The target is the addiction module toxin RelE from Bacteroidota.

Target sequence: MSFSISTLPLFDKQAKRLAKKYPSIKNDLAELIEKLADEPEQGTALGNGFYKIRLAIASKGKGKSGGARVITYVKVAHNNVYLTSIFDKSEKSTITDKELEQIFKLVP

Starting antibody Fv, numbered sequentially along each chain: VH: QVQLVQSGAEVKKPGASVKVSCKAFGYKFTRFSLHWVRQAPGQGLEWVGWISPYQGKTNYAQKFQGRVTMTRDTSISTAYMELSRLRSDDTAVYYCARLKTKFSDDDDEDYWGQGTMVTVSS VL: DIQMTQSPSSVSASVGDRVTIACRASQSISNWLNWYQQRPGKAPQLLIYAASNLQSGVPSRFSGSGSGTDFTLTINSLQPEDFATYYCQQTKKTPWTFGGGTKLEIK

The two are predicted to dock like this:
């Protein structure tokens, strides 16, 4: 395994909230985590090591509202990927550069 | 309207180099990786590599490692692919493309350049 | 590298027919598979991503199925504009290899 996967407290809180709403979230994330350990640069590059990744939510229904988005930070020098934030696309359409700046302050 | 516009056709001799450009319009260039795919006349599609947007990180198919160099100039939203030590079997149409995966956003779409014919002949 | 094998290499069919095209990966790619349509002289266009998801704007007569190593593109009730070459592509590991293509010709 080339990369370690860690989470920020922000991500943990947001994932817990979504799991109450969508029971499949843990299983949906498991496939992404397995992929990130092998190929960390998934999704759309947001700059400065951040990526936005689409996550289909099995319990939400196919094709509606675009599932969830996971924000990662890839720290290549230490072979770490941080899951920094997760949000429901139907509740939040995207993430701003200003929000990424705040998230960056939280990365160890 | 997203559009990828490539440089014009090239004719080269074996042993030379070619540099193909791909200029992006209609989106924030640094947000999406660009892929290069080639197609020899009458043949299928072959993935050459990709360049990631922010730091210019590249990934090349092993077949091209050592002969291909992918770069970009973010100030003019342009990507480049340079292929050196050309052989006759490098004759192909070279496409730049923004490709989708299962982890791409639903709103993200595939976009392909018009292609650049590179002919390598004596 | 992951090898992608398409079959058949060509198929003749009539407007209104149902056609299936197969794609096999040399190792498991889960559902990391795209299908493309390419008309002569044109760049490829995405039809299906993640094995079974229809790209926006693609007619519902196109469908994809499969997981692991075996995948199928199905075209129900062929239309004149469907006569083209079709490629599968895996996106699980670099290089993102394509199948050899299937040319769909009018009978």
């Amino acid at each position: 395994m080339s990369f370690s996967i860690s989470t920020l407290p922000l991500f943990d809180k947001q994932a817990k909230r979504l799991a109450k709403k969508y029971p499949s979230i843990k299983n949906d994330l498991a496939e992404l985590i397995e992929k990130l350990a092998d190929e960390p640069e998934q999704g759309t590059a947001l700059g400065n090591g951040f990526y936005k990744i689409r996550l289909a939510i099995a319990s939400k229904g196919k094709g509606k509202s675009g599932g969830a988005r996971v924000i990662t930070y890839v720290k290549v020098a230490h072979n770490n990927v941080y899951l920094t934030s997760i949000f429901d696309k139907s509740e939040k359409s995207t993430i701003t550069d200003k929000e990424l700046e705040q998230i960056f302050k939280l990365v160890p | 309207q997203v559009q990828l516009v490539q440089s014009g056709a090239e004719v080269k001799k074996p042993g030379a180099s070619v540099k193909v450009s791909c200029k992006a319009f209609g989106y924030k260039f640094t947000r999406f990786s660009l892929h290069w795919v080639r197609q020899a006349p009458g043949q299928g599609l072959e993935w050459v590599g990709w360049i990631s947007p922010y730091q210019g990180k590249t990934n090349y198919a092993q077949k091209f490692q050592g002969r291909v160099t992918m770069t970009r100039d973010t100030s003019i939203s342009t990507a480049y692919m340079e292929l050196s030590r050309l052989r006759s079997d490098d004759t192909a149409v070279y496409y730049c493309a923004r490709l989708k995966t299962k982890f791409s956003d639903d709103d993200d779409e595939d976009y392909w350049g018009q292609g650049t014919m590179v002919t390598v002949s004596s | 590298d992951i090898q992608m094998t398409q079959s058949p290499s060509s198929v003749s069919a009539s407007v209104g027919d149902r056609v299936t095209i197969a794609c096999r990966a040399s190792q498991s790619i889960s559902n990391w598979l795209n299908w493309y349509q390419q008309r002569p002289g044109k760049a490829p266009q995405l039809l299906i991503y993640a094995a079974s998801n229809l790209q926006s704007g693609v007619p519902s007569r196109f469908s994809g199925s499969g997981s692991g190593t075996d995948f199928t593109l199905t075209i129900n009730s062929l239309q004149p504009e469907d006569f083209a070459t079709y490629y599968c592509q895996q996106t699980k590991k670099t290089p993102w290899t394509f199948g050899g293509g299937t040319k769909l010709e009018i009978k």

Nothing here is measured in the laboratory; all structures and outcomes are computed predictions.

Light-chain Asn31 only grazes target Glu31, so is predicted binding lower or higher after N31Y? Lower, and the starting design remains the current lead. The variant cannot be placed on the target with confidence, which leaves no contacts to explain the decline.

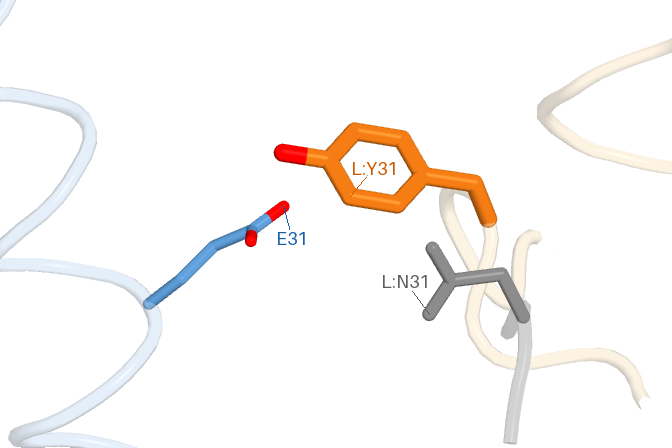
Light-chain N31Y beside target Glu31, with the old side chain in gray, the new one in orange and the target in blue. Only one of the repeated predictions is pictured each time, with dashes for its possible hydrogen bonds; the text follows the consensus of the predictions, so the two can differ.

Heavy-chain Phe103 rests against target Leu32, Lys35 and Ile53, and its backbone hydrogen-bonds to that of Arg54. Is it true that F103Y would leave binding unaffected? No, binding is predicted to rise, and this design becomes the current lead. Tyrosine keeps those contacts, reaches target Gln42 and hydrogen-bonds to the backbone of target Leu32. Its hydroxyl probably adds a polar anchor while the ring preserves the fit.

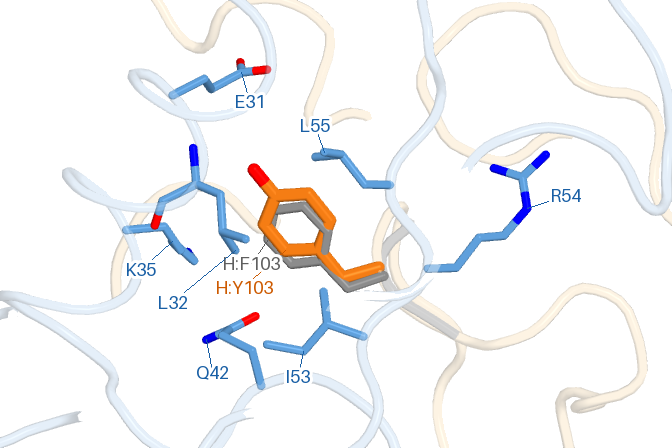
Heavy-chain F103Y among target Leu32, Lys35, Gln42, Ile53 and Arg54.

Heavy-chain Gln55 brushes target Glu41 and Val76. If we introduce Q55N, should we expect improvement? No, expect no meaningful change, so the current lead stays. Asn55 hydrogen-bonds to target Glu41, and heavy-chain Tyr54 to the backbone of target Gly49, but heavy-chain Ser52 loses its own bond to Glu41. The gains and the loss may cancel.

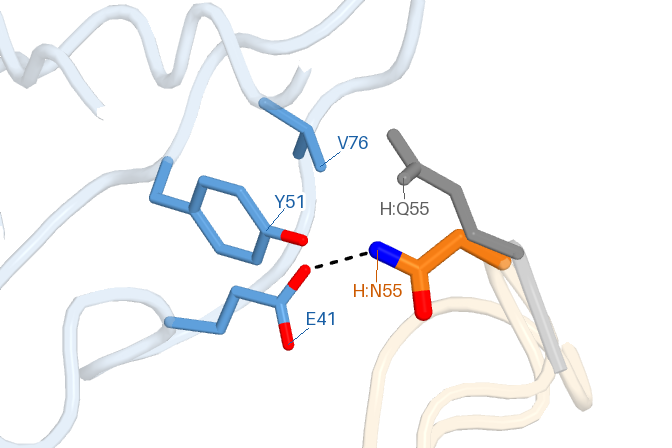
Heavy-chain Q55N near target Glu41, Tyr51 and Val76.

Heavy-chain Ser52 hydrogen-bonds to target Glu41, while Gln55 skims target Glu41 and Val76, and Lys57 skims target Phe3 and Glu41. Would you agree that S52N/Q55N/K57R makes a better binder than the current lead? Agreed, it is predicted to bind better, and all three mutations carry forward.

Both asparagines hydrogen-bond to target Glu41, and Asn52 also to target Tyr51. Arg57 forms a salt bridge with that glutamate and lies against target Val76. Elsewhere, heavy-chain Tyr54 gains a bond to the backbone of target Gly49, and heavy-chain Asp108 loses one to target Thr44. Surrounding a carboxylate with donors and a positive charge plausibly explains the gain, though no single mutation can be credited.

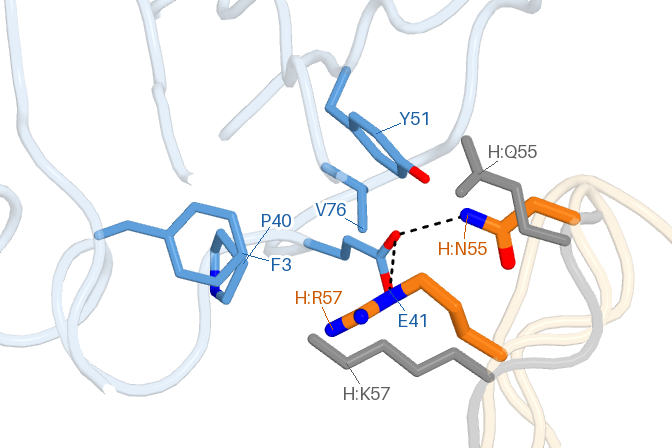
Heavy-chain Q55N/K57R with target Phe3, Glu41, Tyr51 and Val76.

Heavy-chain Tyr103 nestles among target Leu32, Lys35, Gln42 and Ile53, heavy-chain Ser104 grazes target Arg54, and the light-chain Lys92 backbone bonds to target Lys35. Could you say whether the antibody attaches better after heavy-chain Y103R/S104M with light-chain K92P? No, it is predicted to attach far less well, and the current lead stands. No reliable pose emerges. A charge in a partly nonpolar site or a backbone constrained by proline could be responsible, but the effects cannot be separated.

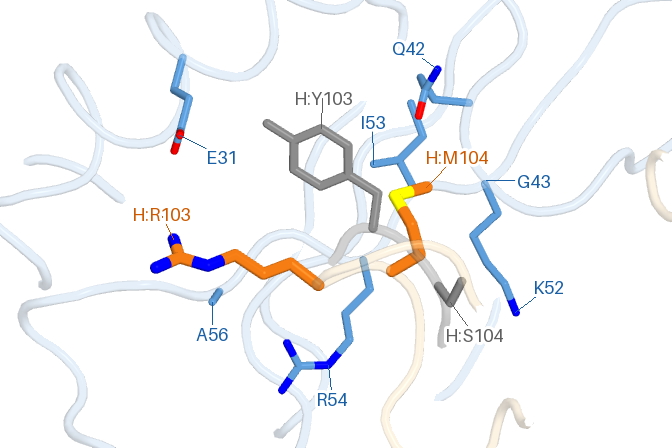
Heavy-chain Y103R/S104M laid onto the earlier design's pose, near target Gln42, Ile53 and Arg54.

Heavy-chain Asp106 leans on target Arg54 and forms salt bridges with it and target Arg69. Is modelled binding lower or higher after D106P? Neither; it is essentially the same, and the current lead keeps aspartate. Proline still touches Arg54, but both bridges disappear, as does one between heavy-chain Asp105 and target Lys52. The contacts do not explain why this costs so little.

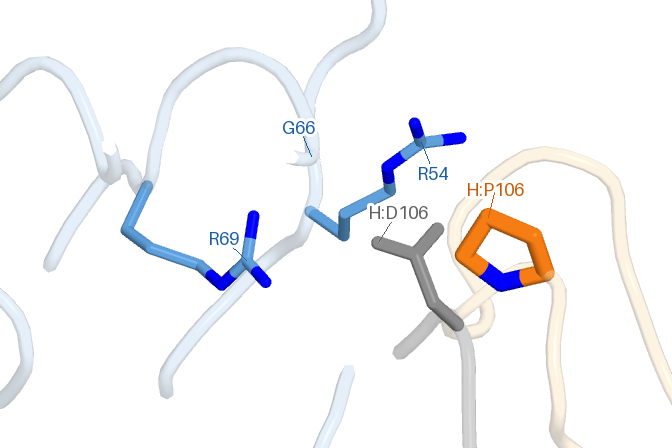
Heavy-chain D106P beside target Arg54, Gly66 and Arg69.

Heavy-chain Arg31 contacts target Thr44 and Ala45, heavy-chain Tyr103 sits against target Leu32, Lys35, Gln42 and Ile53, and light-chain Ser30 hydrogen-bonds to target Glu31. Is it true that heavy-chain R31H/Y103I with light-chain S30D would leave binding unaffected? No, predicted binding drops sharply, and the mutations are discarded.

His31 preserves the arginine's contacts. Ile103 keeps the backbone bond to target Arg54 but loses target Leu32 and Lys35, while Asp30 brings a negative charge close to target Glu31 and Glu34. Heavy-chain Tyr54 also loses its bond to target Gly49. Reduced packing and charge repulsion may both contribute.

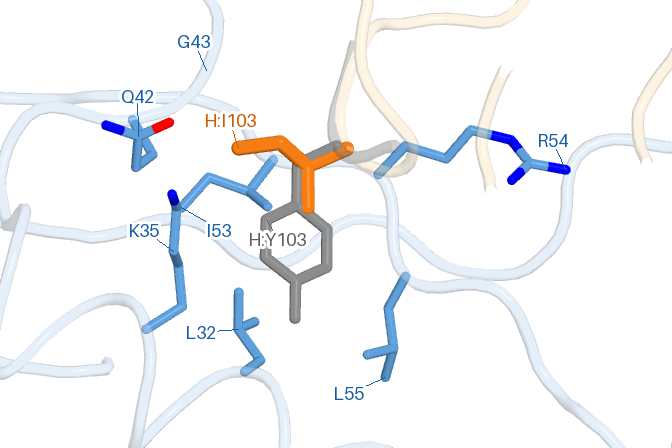
Heavy-chain Y103I among target Leu32, Lys35, Gln42 and Ile53.

Light-chain Trp96 makes only glancing contact with target Glu39. If we introduce W96Y, should we expect the binder to improve? Yes, improvement is expected, and this design takes over as the current lead. Tyr96 lies against Glu39 and hydrogen-bonds to it, although the light-chain Thr94 backbone gives up its bond to that residue. The hydroxyl seems better placed for the carboxylate than tryptophan's ring nitrogen.

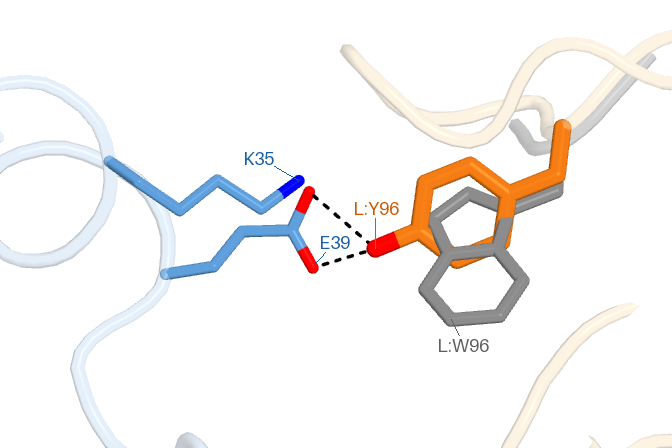
Light-chain W96Y with target Lys35 and Glu39.

Heavy-chain Asn52 and Asn55 bond to target Glu41, the former also to target Tyr51, while light-chain Asn53 has no lasting contact. Would you agree that heavy-chain N52S/N55S with light-chain N53S beats the current lead? No, it is predicted to bind worse, so the asparagines stay.

Both heavy-chain serines still bond to Glu41, and light-chain Ser53 remains unengaged. However, the Tyr51 bond is gone, and heavy-chain Arg57 shifts its packing from target Glu41 to Phe3. These losses may outweigh new contacts between heavy-chain Trp50 and target Glu39.

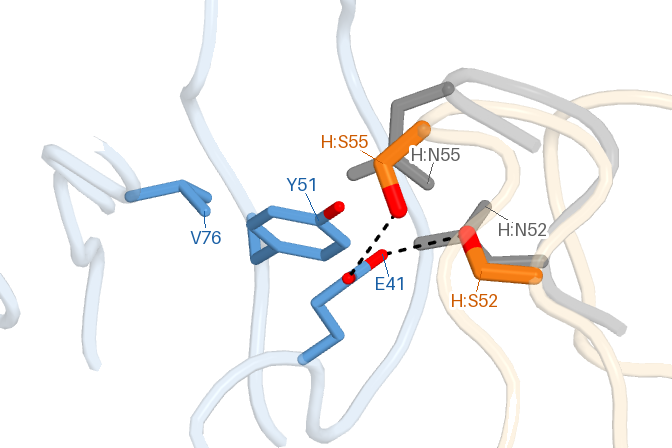
Heavy-chain N52S/N55S near target Glu41, Tyr51 and Val76.

Heavy-chain Ser33 has no consistent partner, light-chain Trp32 rests on target Lys35, and light-chain Lys93 brushes target Lys35, Asp38 and Glu39. Does the antibody attach better after heavy-chain S33Q with light-chain W32L/K93R? Yes, it is predicted to, and all three mutations enter the current lead.

Arg93 forms a salt bridge with target Asp38, whereas Gln33 only grazes target Glu41 and Leu32 makes no stable contact. Light-chain Lys92 now pairs with target Glu34, and new hydrogen bonds join light-chain Tyr96 to target Lys35 and heavy-chain Trp50 to target Glu39. Heavy-chain Tyr103 loses its bond to target Leu32 and its packing against target Gln42. Better pairing with the acidic surface probably helps, but the credit belongs to the set.

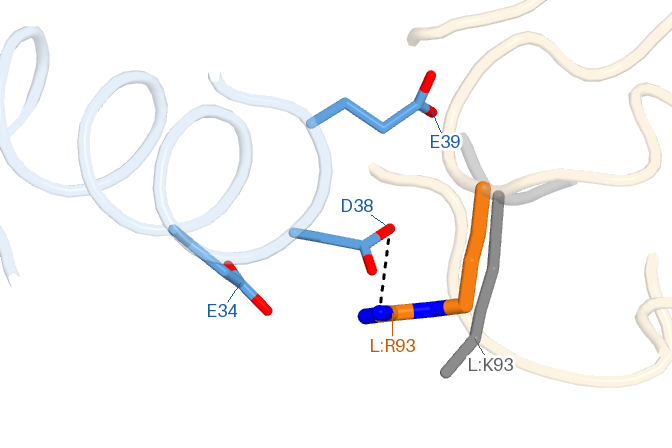
Light-chain K93R beside target Glu34, Asp38 and Glu39.

Light-chain Lys92 has a salt bridge to target Glu34 and a backbone hydrogen bond to target Lys35. Is computed binding lower or higher after K92F? Neither, so the current lead keeps lysine. Phenylalanine retains the backbone bond without the bridge, suggesting that this charge pair adds little.

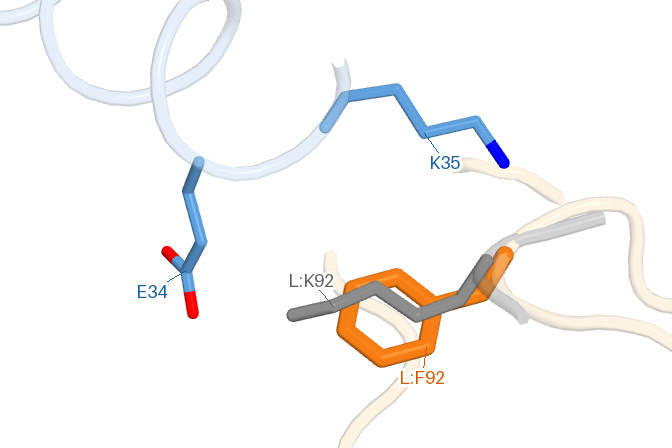
Light-chain K92F with target Glu34 and Lys35.

Heavy-chain Arg57 engages target Glu41 and Val76, heavy-chain Asp106 engages target Arg54, Gly66 and Arg69, and light-chain Ser30 bonds to target Glu31. Is it true that heavy-chain R57L/D106N with light-chain S30N would leave binding unaffected? No, binding is predicted to drop, and the current lead holds.

Leu57 keeps only target Val76, Asn106 touches and hydrogen-bonds to target Arg54 without salt bridges, and Asn30 merely skims target Glu34. Light-chain Arg93 also loses its bridge to target Asp38, and heavy-chain Phe32 its packing against target Thr44. Since proline at heavy-chain 106 is tolerated in an earlier design, the other two mutations may matter more.

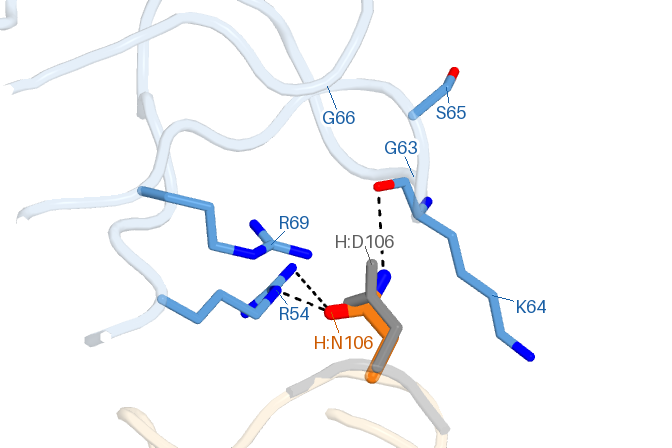
Heavy-chain D106N near target Arg54, Gly66 and Arg69.

Heavy-chain Thr30 lightly touches target Ala45. If we introduce T30A, should we expect improvement? No, expect no meaningful change, and the mutation is not kept. Alanine makes the same faint contact, so the threonine hydroxyl appears dispensable.

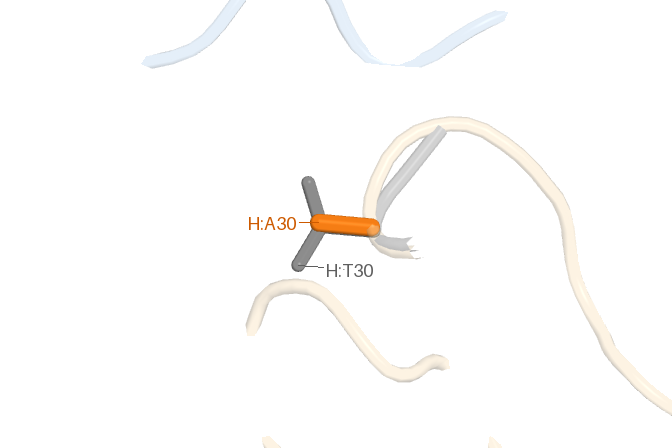
Heavy-chain T30A, with no target residue close enough to be drawn.

Heavy-chain Asn52 bonds to target Glu41 and Tyr51, while light-chain Asn31 and Thr94 graze target Glu31 and Glu39, respectively. Would you agree that heavy-chain N52D with light-chain N31R/T94V outdoes the current lead? No, it is predicted to bind worse and is set aside. Asp52 keeps the Tyr51 bond but presses a negative charge against Glu41. Arg31 finds no lasting partner, and the Val94 backbone bonds to Glu39. Repulsion is a plausible cause, though it is not tested alone.

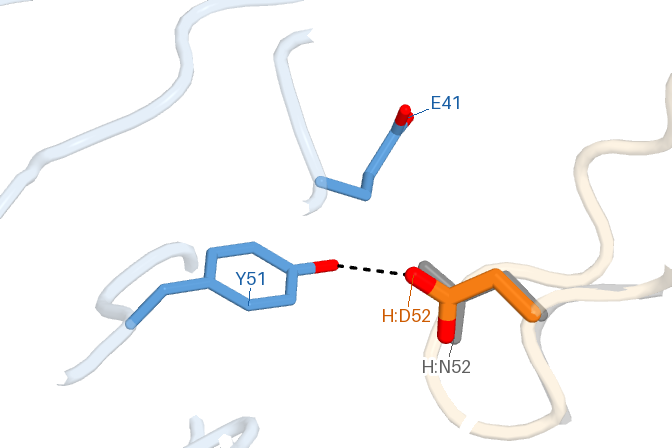
Heavy-chain N52D beside target Glu41 and Tyr51.

Light-chain Leu32 has no stable contact with the target. Could you say whether the antibody attaches better after L32N? No, it is predicted to attach about as before, and leucine stays. Asn32 gains a hydrogen bond to target Glu31, which perhaps only replaces bonds to water.

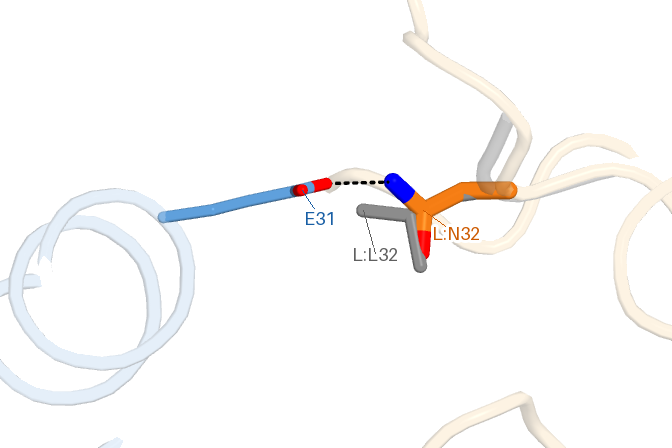
Light-chain L32N near target Glu31.

Which design comes out best overall? It carries heavy-chain S33Q/S52N/Q55N/K57R/F103Y and light-chain W32L/K93R/W96Y. Its interface is modelled with confidence, and it is predicted to bind far better than the start.

Its sequence: VH: QVQLVQSGAEVKKPGASVKVSCKAFGYKFTRFQLHWVRQAPGQGLEWVGWINPYNGRTNYAQKFQGRVTMTRDTSISTAYMELSRLRSDDTAVYYCARLKTKYSDDDDEDYWGQGTMVTVSS VL: DIQMTQSPSSVSASVGDRVTIACRASQSISNLLNWYQQRPGKAPQLLIYAASNLQSGVPSRFSGSGSGTDFTLTINSLQPEDFATYYCQQTKRTPYTFGGGTKLEIK

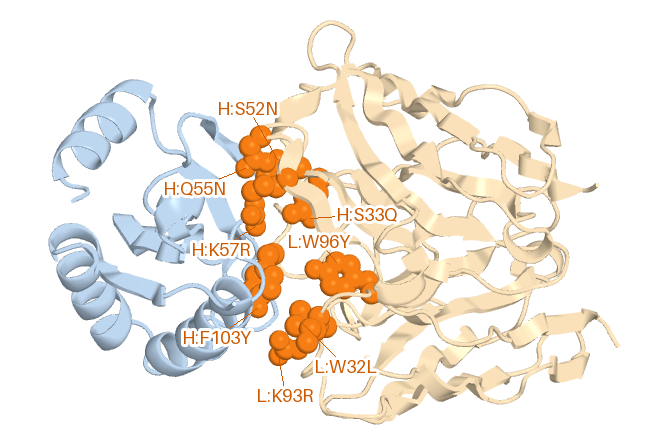
The whole final complex, with the target in pale blue, the antibody in pale orange and side chains that differ from the start as orange spheres.

What, then, does this target want from a binder? The predictions favor tyrosine at heavy-chain 103, against target Leu32, Lys35 and Ile53, and at light-chain 96, bonded to target Glu39. Each helps as a single mutation.

On the evidence of combined mutations, they also favor hydrogen-bond donors and positive charges facing the target's acidic residues: heavy-chain Asn52, Asn55 and Arg57 around target Glu41, light-chain Arg93 at target Asp38, and light-chain Ser30 at target Glu31. Heavy-chain Asp105 and Asp106 meet the target's basic Lys52, Arg54 and Arg69, yet not every salt bridge appears necessary. Heavy-chain 106 and light-chain 92 each tolerate an uncharged replacement.

The predictions argue against tyrosine at light-chain 31. Less certainly, because these mutations come in groups, they discourage arginine or isoleucine at heavy-chain 103, serines at heavy-chain 52 and 55, leucine at heavy-chain 57, and aspartates facing target Glu31 or Glu41.